Interviewer: How does a small binder cover a helical patch of methionine, isoleucine and valine while satisfying the charges of both signs around it? That is the problem posed by this DED domain-containing protein from a Candidatus Lokiarchaeota archaeon.

The target sequence is: MFEDNEEVEIEALNLIDRGDDLVAQGKGKKAIDLYERAAQKYLELGSYIKIDELFIKISSIISKFKNNIQATYRLRSIVRKTEELGLKEISAKLLMQLGDLAYKMRDYETAAQSWKQASGHFGDLNDEDFSALSAKLLIKAGEAFERTTTDRDEGERLMIQGVMRINQVDKKYRKEEQRALKLLNMDEYEASAEKFINISNYFNRAFNNLDELSDTPDNGEIMKNIKSRLLHLQGEYLLVGALSLRASENRTFNPRIKQLGNQSLELLKESIDQLKGISDPTKLDKEDILRLTFDTMLLSIVEGMLGEEQLNPLEFLLADIENKIIIKKIKKSKFFQLSERIEQVGIQNSLDELESLSLGHLNKVKNILISLFR

The starting 72-residue minibinder is: MNYEGLTEKEILRIVLKNARELVEKAGKIESEELYDLQMQLLALYDNPDSTVEQKIEVNDKIEALIAREEAK

Structure prediction before any mutation:
């Protein structure tokens, strides 16, 4: 048994060495077969880290093929093999590569089918960290199907499913929020804050998967809206967590409160920047303007909590906005008007107006927020 | 709604496009009722026996609820 495993690993290492030699000679296409055989040897050994490394090498070699048709044939073959071996995450990543390649070739049906299939594999992993990426792949598949003349209805259906899955991202943490509030009501301030921070961390992982697992930049207006929502939720829950620590009146938490506040500030700035990045003003509806101005008000609140003026929230919001209709809508928002009052007379003199507003998730800790500035 | 004079295929295309736009707006609004309506719509698209009329009915409910929430 030990000799058999050691012999299998030696065979795998020899295959890799031969493959590396072929790559060095410019014979990458031949190296792929050797790396695939080495991956099967490591599968017998249960060494999944080595398998992942080998498929990264294979993916890199195929990305350099001059013949795109040959590249698609090779990717399809390898996807089939990895699916047969049950390597779903690897199969999904290869399908993303195939989809991206097909899209560049204007083969929109192949691109759409590849991205739809990748989404299915990520969904089958039952890992919440891939939920947003799985939804993004459905949206990309839908957009690619809409470029076909025969599959536009399937495209719309996938778009609906993808957007609905994104809309569900925050619903998984309703029970955790209720548990955090129960702890807060029991004066378990640190435990409550850690649950709110964990909710923010979930949205952070969802956001990072959208960026880190895709090879293509996403400049779509829908994705900017989704990214803004995820950044907003992260920033808001960190602020709620900081306020929960503040309610303890334990000064040893002051460095942690400052850390959370600074993180919240940066996330809210990024949320605003994502919405400001939408170039077509007809795509910014009433709810977008409300969130944009709400996050600007939150910048003022966070700066007030920190006791530091790091930026001017109103100047940050309005910077580089050229559309006069959008500026007019922004200035009519009650959240923008509160931000103006806070700049003019300070947050302490604005508490009656702040108390009268609906503050989203901050409503759950509104008394703590108001007490902070009294 | 104005579906008069349209084929069933033409109606379905309009209904799908409208549903996409409604679900995009719905995601921006915190509403349990709106979430439940979206889940009903997804179930209809997963059901091969569902009718275009059923999809229109749910679209209309979503649109009405969005309008109510935006008026607040």
């Amino acid at each position: 048994m030990f000799e058999d495993n050691e012999e299998v690993e030696i065979e795998a290492l020899n295959l890799i060495d031969r493959g590396d030699d072929l790559v060095a000679q410019g014979k990458g296409k031949k190296a792929i077969d050797l790396y695939e055989r080495a991956a099967q040897k490591y599968l017998e050994l249960g060494s999944y880290i080595k398998i992942d490394e080998l498929f990264i090498k294979i993916s890199s070699i195929i990305s350099k093929f001059k013949n795109n048709i040959q590249a698609t044939y090779r990717l399809r073959s390898i996807v089939r093999k990895t699916e047969e071996l049950g390597l779903k995450e690897i199969s999904a990543k290869l399908l993303m590569q195939l989809g991206d390649l097909a899209y560049k070739m204007r083969d929109y049906e192949t691109a759409a089918q590849s991205w739809k299939q990748a989404s299915g594999h990520f969904g089958d992993l039952n890992d919440e960290d891939f939920s947003a990426l799985s939804a993004k792949l459905l949206i990309k598949a839908g957009e690619a199907f809409e470029r076909t003349t025969t599959d536009r209805d399937e495209g719309e259906r996938l778009m609906i499913q993808g957007v609905m899955r994104i809309n569900q991202v925050d619903k998984k943490y309703r029970k955790e929020e209720q548990r955090a509030l129960k702890l807060l009501n029991m004066d378990e301030y640190e435990a409550s804050a850690e649950k709110f921070i964990n909710i923010s961390n979930y949205f952070n992982r969802a956001f990072n998967n959208l960026d880190e697992l895709s090879d293509t930049p996403d400049n779509g207006e829908i994705m900017k809206n989704i990214k803004s929502r995820l950044l907003h939720l992260q920033g808001e829950y960190l602020l709620v967590g900081a306020l929960s620590l503040r309610a303890s009146e334990n000064r040893t938490f002051n460095p942690r409160i400052k850390q959370l506040g600074n993180q919240s500030l940066e996330l809210l700035k990024e949320s605003i920047d994502q919405l400001k990045g939408i170039s077509d003003p007809t795509k910014l509806d009433k709810e977008d303007i409300l969130r944009l101005t709400f996050d600007t008000m939150l910048l003022s609140i966070v700066e007030g909590m920190l006791g530091e003026e790091q930026l001017n929230p109103l100047e940050f919001l309005l910077a580089d906005i050229e559309n006069k209709i959008i500026i007019k809508k922004i200035k009519k928002s009650k959240f923008f008007q509160l931000s103006e009052r806070i700049e003019q007379v300070g947050i302490q003199n604005s508490l009656d107006e702040l108390e009268s507003l609906s503050l989203g998730h901050l409503n759950k800790v509104k008394n703590i927020l108001i007490s902070l500035f009294r | 709604m104005n579906y008069e004079g349209l084929t069933e295929k033409e109606i379905l295309r309009i209904v799908l496009k409208n549903a996409r736009e409604l679900v995009e707006k719905a995601g921006k609004i915190e509403s349990e009722e709106l979430y439940d309506l979206q889940m009903q719509l997804l179930a209809l698209y997963d059901n091969p026996d569902s009718t275009v009329e059923q999809k229109i009915e749910v679209n209309d409910k979503i649109e009405a609820l969005i309008a109510r929430e935006e008026a607040k």

Designer: The binder's first two helices cover that patch, with salt bridges around the rim. All structures and outcomes here are computed predictions, not measurements. Each mutant is compared with the parent sequence, the best binder so far.

Interviewer: What happens with lysine in place of Glu30, in a loop, and arginine in place of Leu42, on the second helix?

Designer: The mutant ranks far worse, with no reliable pose. Glu30 pairs with target Lys171, and Leu42 rests against target Gln161 and Met164. One substitution probably turns attraction into repulsion, while the other buries a charge.

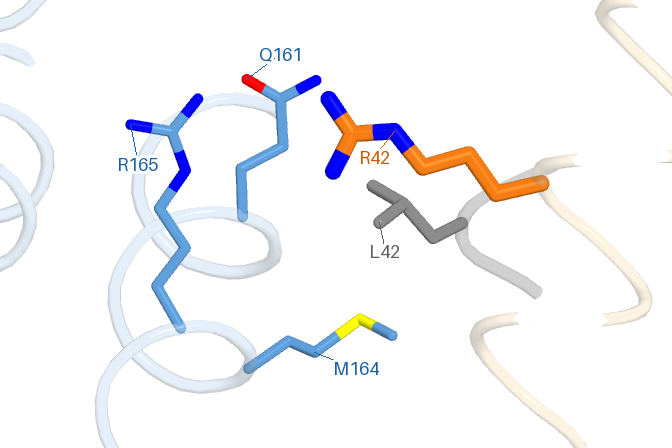
Arginine (orange) in place of Leu42 (gray) is overlaid on the parent's pose, with target Gln161, Met164 and Arg165 in blue. Each close-up shows one of several predicted models, with close polar atoms joined by dashes; the text goes by what most predictions agree on, which may be fewer bonds.

Interviewer: And aspartate in place of Glu24, on the first helix, with methionine in place of Glu32, on the second?

Designer: That is a large predicted loss, and the binder's placement becomes uncertain. Glu24 lies against target Val163 and Ile222, which aspartate may be too short to reach. Methionine cannot keep Glu32's salt bridge to target Arg174.

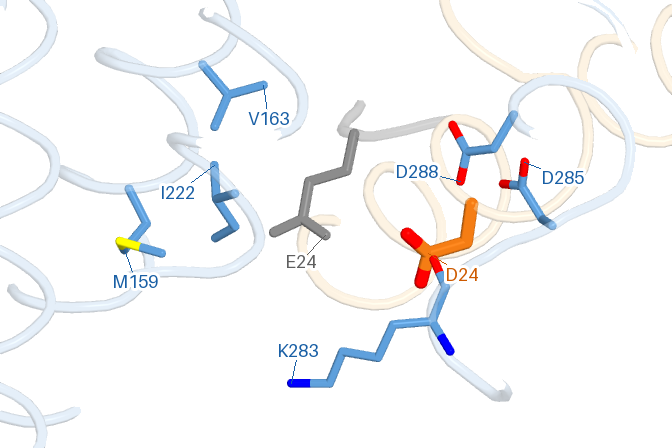
Aspartate in place of Glu24 is overlaid near target Met159, Val163 and Ile222.

Interviewer: What about histidine in place of Arg20, isoleucine in place of Val23 and aspartate in place of Glu32?

Designer: The modelled interface deteriorates sharply, leaving no dependable pose. From the first helix, Arg20 bridges to target Glu146 and Glu156, while Val23 meets target Val163 and Met164. Shorter, mostly neutral histidine probably forfeits those bridges, though bulkier isoleucine or shorter aspartate could also contribute.

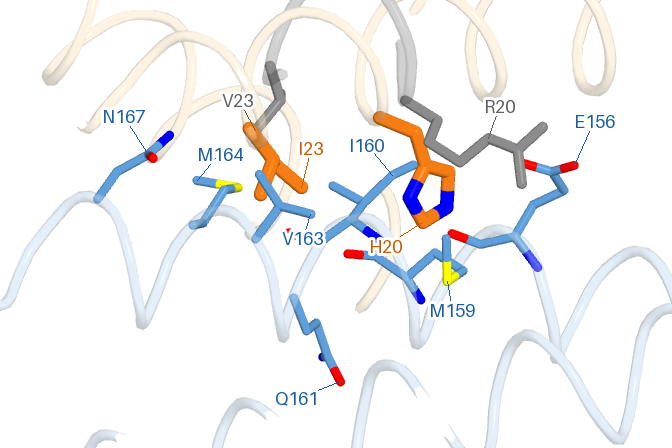
Histidine in place of Arg20 and isoleucine in place of Val23 are overlaid beside target Glu156, Val163 and Met164.

Interviewer: How about phenylalanine in place of Leu12 and arginine in place of Lys25, both on the first helix?

Designer: It ranks worse. The original residues only graze target Asp153 and Asp285, respectively, and the mutant cannot be placed reliably, so the contacts offer no explanation.

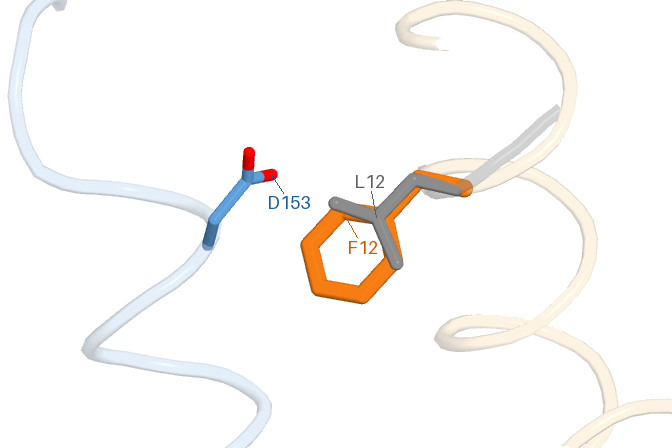
Phenylalanine in place of Leu12 is overlaid near target Asp153.

Interviewer: What follows from glutamine in place of Leu16, asparagine in place of Arg20 and aspartate in place of Glu30?

Designer: The predicted effect is strongly negative, with the pose unresolved. Leu16 normally sits against target Asp153 and Glu156. Glutamine may fit there less well, asparagine lacks Arg20's charge, and aspartate may fall short of target Lys171.

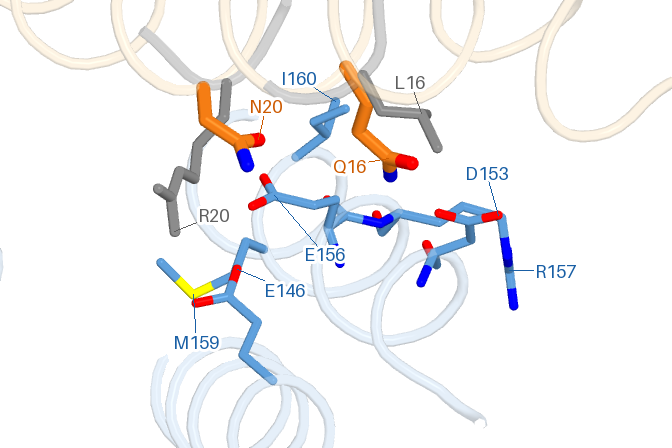
Asparagine in place of Arg20 and glutamine in place of Leu16 are overlaid near target Glu146, Asp153 and Glu156.

Interviewer: And proline in place of Leu16, with histidine in place of Arg20?

Designer: This ranks far worse and yields no trustworthy pose. Proline lacks a backbone amide hydrogen and may distort the first helix, while histidine again threatens the salt bridges to the target's glutamates.

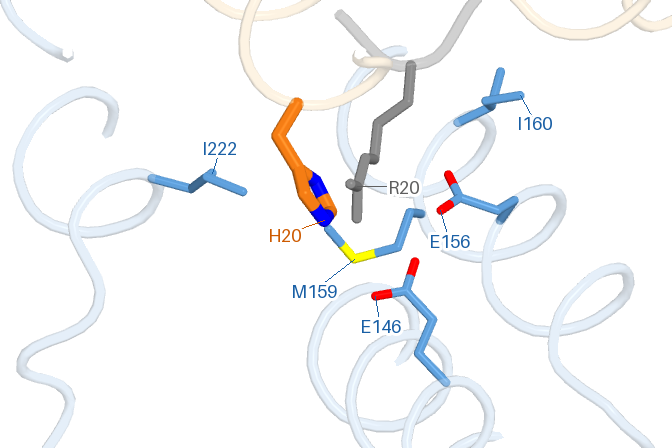
Histidine in place of Arg20 is overlaid beside target Glu146, Glu156, Met159 and Ile160.

Interviewer: What about leucine in place of Ala19, serine in place of Val23 and asparagine in place of Ile29?

Designer: The predicted loss is large, and no clear pose emerges. Ala19 just brushes target Ile160, so leucine may crowd it. Serine offers the hydrophobic patch less than valine, and asparagine may disturb the loop where Ile29 leans on target Glu287.

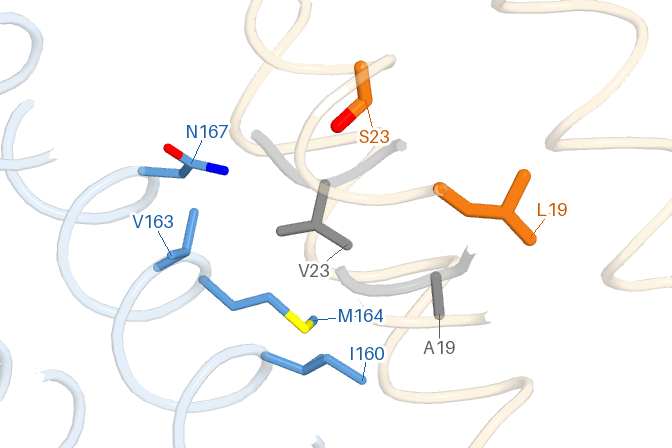
Serine in place of Val23 and leucine in place of Ala19 are overlaid near target Ile160, Val163 and Met164.

Interviewer: How does the first helix take valine in place of Leu16 and arginine in place of Lys17?

Designer: The modelled interface deteriorates, and its geometry is uncertain. Valine is shorter and less suited to helices, so it may weaken Leu16's packing. Lys17 only skims target Glu156, but its replacement could matter too.

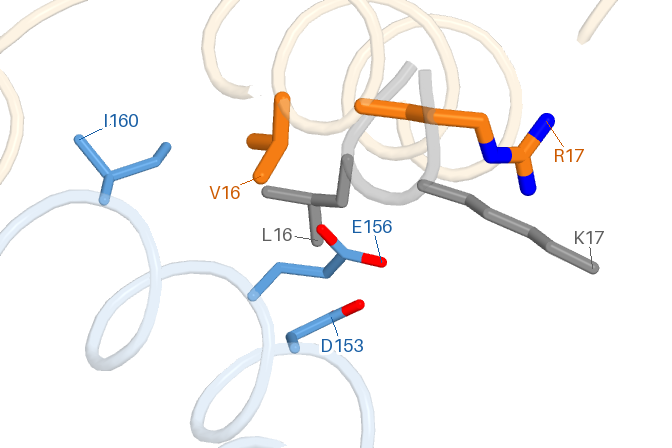
Valine in place of Leu16 and arginine in place of Lys17 appear with target Asp153, Glu156 and Ile160.

Interviewer: And glutamine in place of Val23, with lysine in place of Tyr35?

Designer: The mutant ranks far worse, without a credible pose. Glutamine brings a polar amide to the hydrophobic patch. Tyr35, on the second helix, lies along target Gln168 and Lys171, where lysine would remove the ring and probably add repulsion.

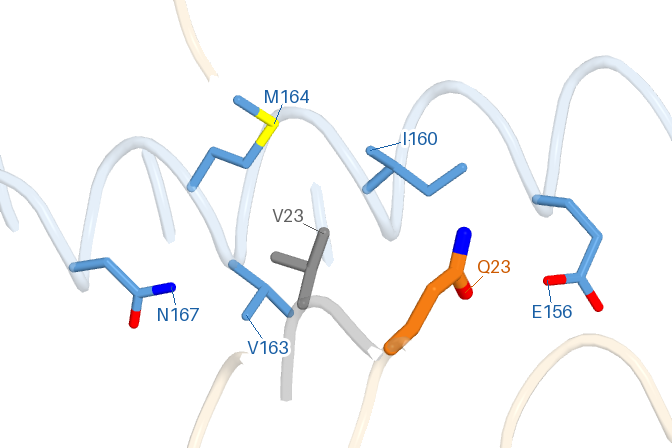
Glutamine in place of Val23 is overlaid near target Ile160, Val163, Met164 and Asn167.

Interviewer: What about arginine in place of Met39, on the second helix, and phenylalanine in place of Lys55, on the third?

Designer: That brings a large predicted gain and becomes the parent sequence. Met39 grazes target Met164 and Gln168, arginine grazes only Gln168, and position 55 has no stable contact either way. Elsewhere, Glu32 gains a salt bridge to target Lys171 and Leu42 reaches target Arg165, while Arg20 loses its packing against target Met159 and Lys28 its bridge to target Asp288. The binder may settle differently, but neither substitution can take individual credit.

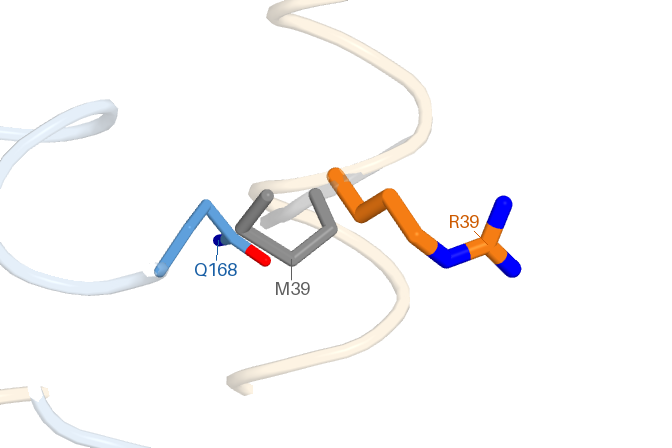
Arginine in place of Met39 appears near target Gln168, with the old binder overlaid on the new pose.

Interviewer: And tyrosine in place of Leu12, glutamate in place of Asn18 and glycine in place of Pro48?

Designer: The modelled interface improves, so all three carry forward. Leu12 has no persistent contact in this parent, whereas tyrosine lightly touches target Arg157. Position 18 and loop position 48 stay off the interface. Arg13 gains packing against target Asp153, Ala19 against target Ile160, and Arg20 bridges to target Glu146, although Asp46 loses its hydrogen bond to target Gln161. The benefit may be indirect.

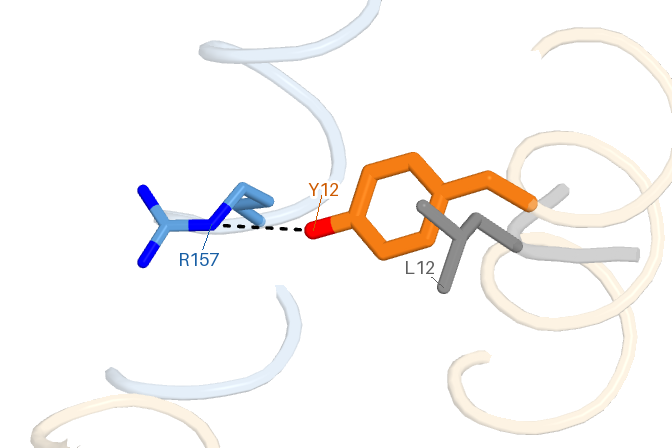
Tyrosine in place of Leu12 appears near target Arg157, with the old binder overlaid on the new pose.

Interviewer: What happens with methionine in place of Glu24, valine in place of Ala26 and isoleucine in place of Leu41?

Designer: It ranks far worse. Methionine keeps target Ile222 and adds target Met159 and Val163. However, position 41 loses target Met164, position 26 its faint touch on target Asn167, and Ile29 leaves target Glu287. The beta-branched replacements may disturb their helices enough to outweigh any added packing.

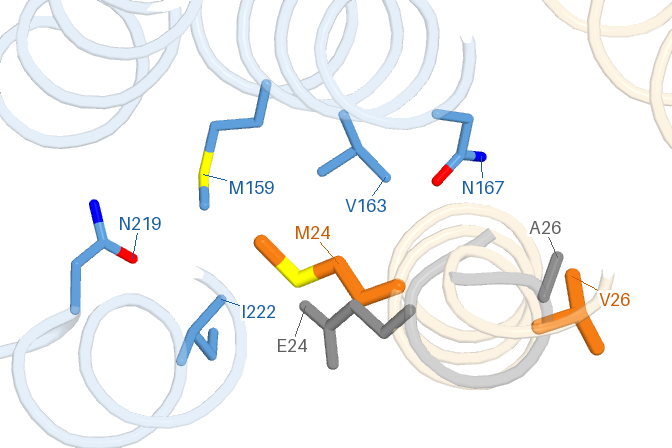
Methionine in place of Glu24 and valine in place of Ala26 appear with target Met159, Val163, Asn167 and Ile222.

Interviewer: How about histidine in place of Arg13 and lysine in place of Tyr35?

Designer: The predicted effect is strongly negative, with no reliable placement. Histidine probably loses Arg13's salt bridge to target Asp153. Tyr35 here hydrogen-bonds to target Gln168 and rests against target Lys171, an unpromising neighbour for another lysine.

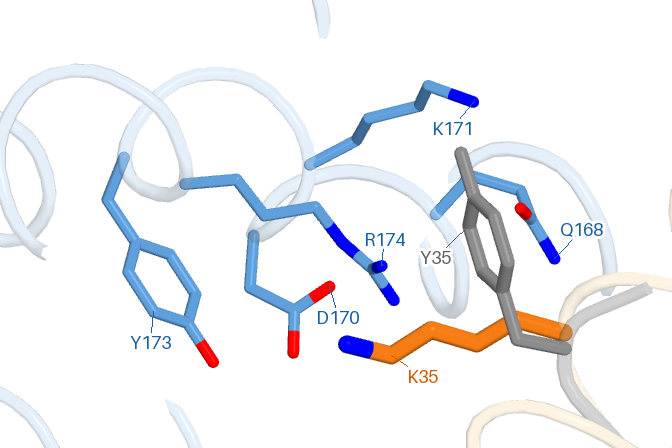
Lysine in place of Tyr35 is overlaid near target Gln168, Lys171 and Arg174.

Interviewer: And on the second helix, tryptophan in place of Gln38 with arginine in place of Leu42?

Designer: The modelled interface deteriorates greatly, leaving the pose in doubt. Gln38 hydrogen-bonds to target Asn167, and both original residues cover target Met164. Tryptophan may be too bulky, and arginine would face the like charge of target Arg165.

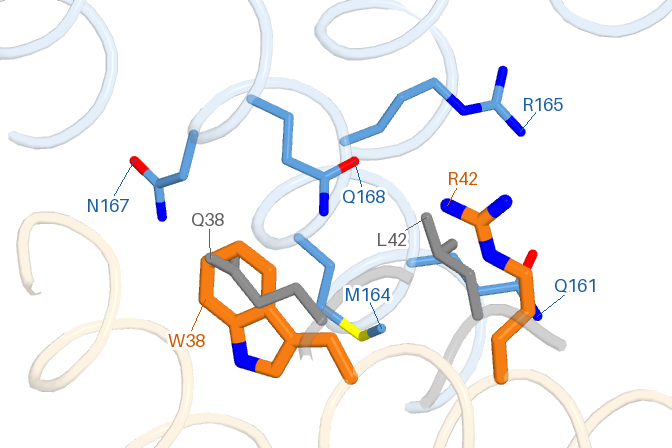
Arginine in place of Leu42 and tryptophan in place of Gln38 appear with target Met164, Arg165 and Asn167.

Interviewer: What about alanine in place of Ile14, glutamine in place of Glu24 and glutamate in place of Leu65?

Designer: This ranks better and becomes the parent sequence. Glutamine retains the contact with target Ile222, and Tyr35 gains a backbone hydrogen bond with target Gln168. Positions 14 and 65 make no lasting target contact before or after. Keeping glutamate's length without its charge may suit that hydrophobic neighbour, but this effect is not isolated.

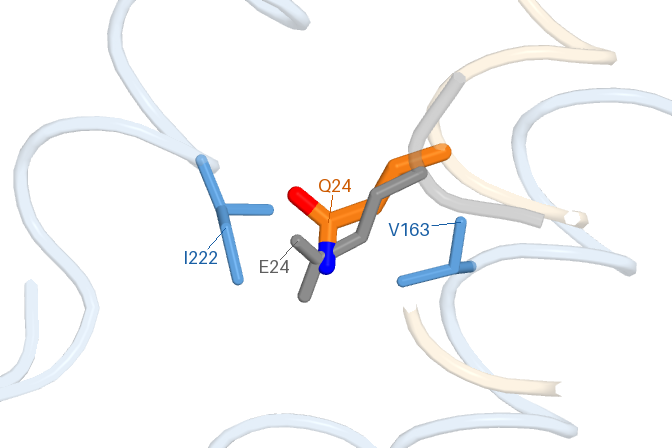
Glutamine in place of Glu24 appears beside target Val163 and Ile222.

Interviewer: And phenylalanine in place of Lys25, with tryptophan in place of Tyr35?

Designer: That is a predicted loss. Where lysine only brushes target Asp285, phenylalanine lies against it and target Glu287. Tryptophan keeps tyrosine's contacts, adding target Arg174 and a hydrogen bond to target Asn167's backbone. Tyr12 loses its hydrogen bond to target Arg157, perhaps reflecting a shift, but the contacts do not clearly explain the result.

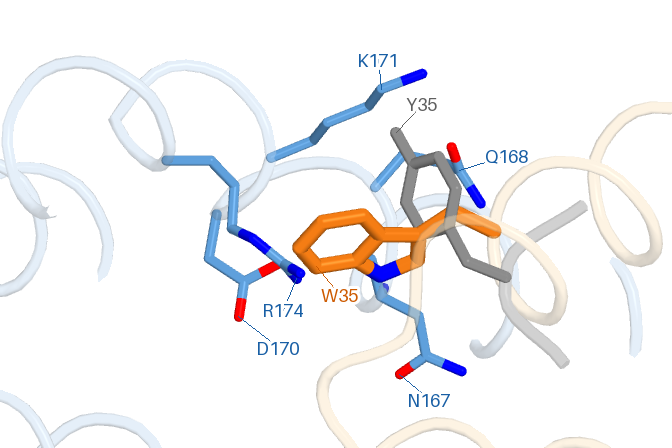
Tryptophan in place of Tyr35 appears with target Asn167, Gln168, Lys171 and Arg174.

Interviewer: Which design ranks best overall?

Designer: The current parent sequence, carrying Tyr12, Ala14, Glu18, Gln24, Arg39, Gly48, Phe55 and Glu65. It ranks far better than the start, with a confidently predicted interface.

Its sequence is: MNYEGLTEKEIYRAVLKEARELVQKAGKIESEELYDLQRQLLALYDNGDSTVEQFIEVNDKIEAEIAREEAK

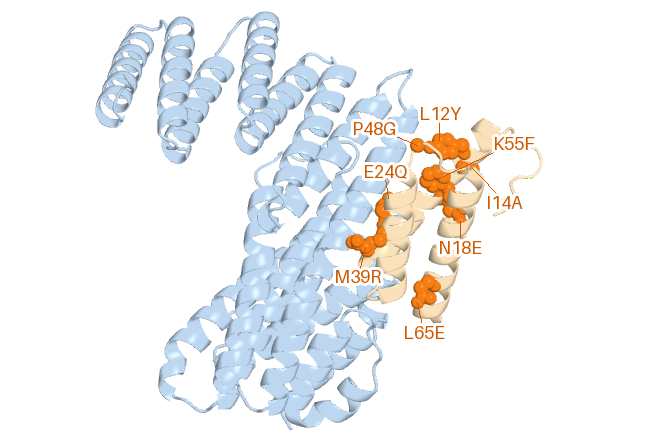
The final complex shows the target in pale blue, the binder in pale orange and the substituted side chains as orange spheres.

Interviewer: So what does this target want from a binder?

Designer: The predictions favor a hydrophobic centre of Leu16, Ala19, Val23, Leu41, Leu42 and Tyr45 around target Ile160, Val163 and Met164. They favor long positive side chains at binder positions 13, 20 and 28 facing target carboxylates, and glutamates at 30 and 32 facing the target's Lys171 and Arg174 patch. Binder Gln38 supplies an amide for target Asn167, Tyr35 a ring beside target Lys171, and Gln24 a neutral partner for target Ile222.

They disfavor mutants that put polar residues at 23, positive charges at 35 or 42, or shorter side chains at 13, 16 or 20, although every mutant combines substitutions, so these preferences are inferred. The predicted gains come with changes at the rim or away from the target that leave the central residues intact, and extra contacts alone do not ensure a better design.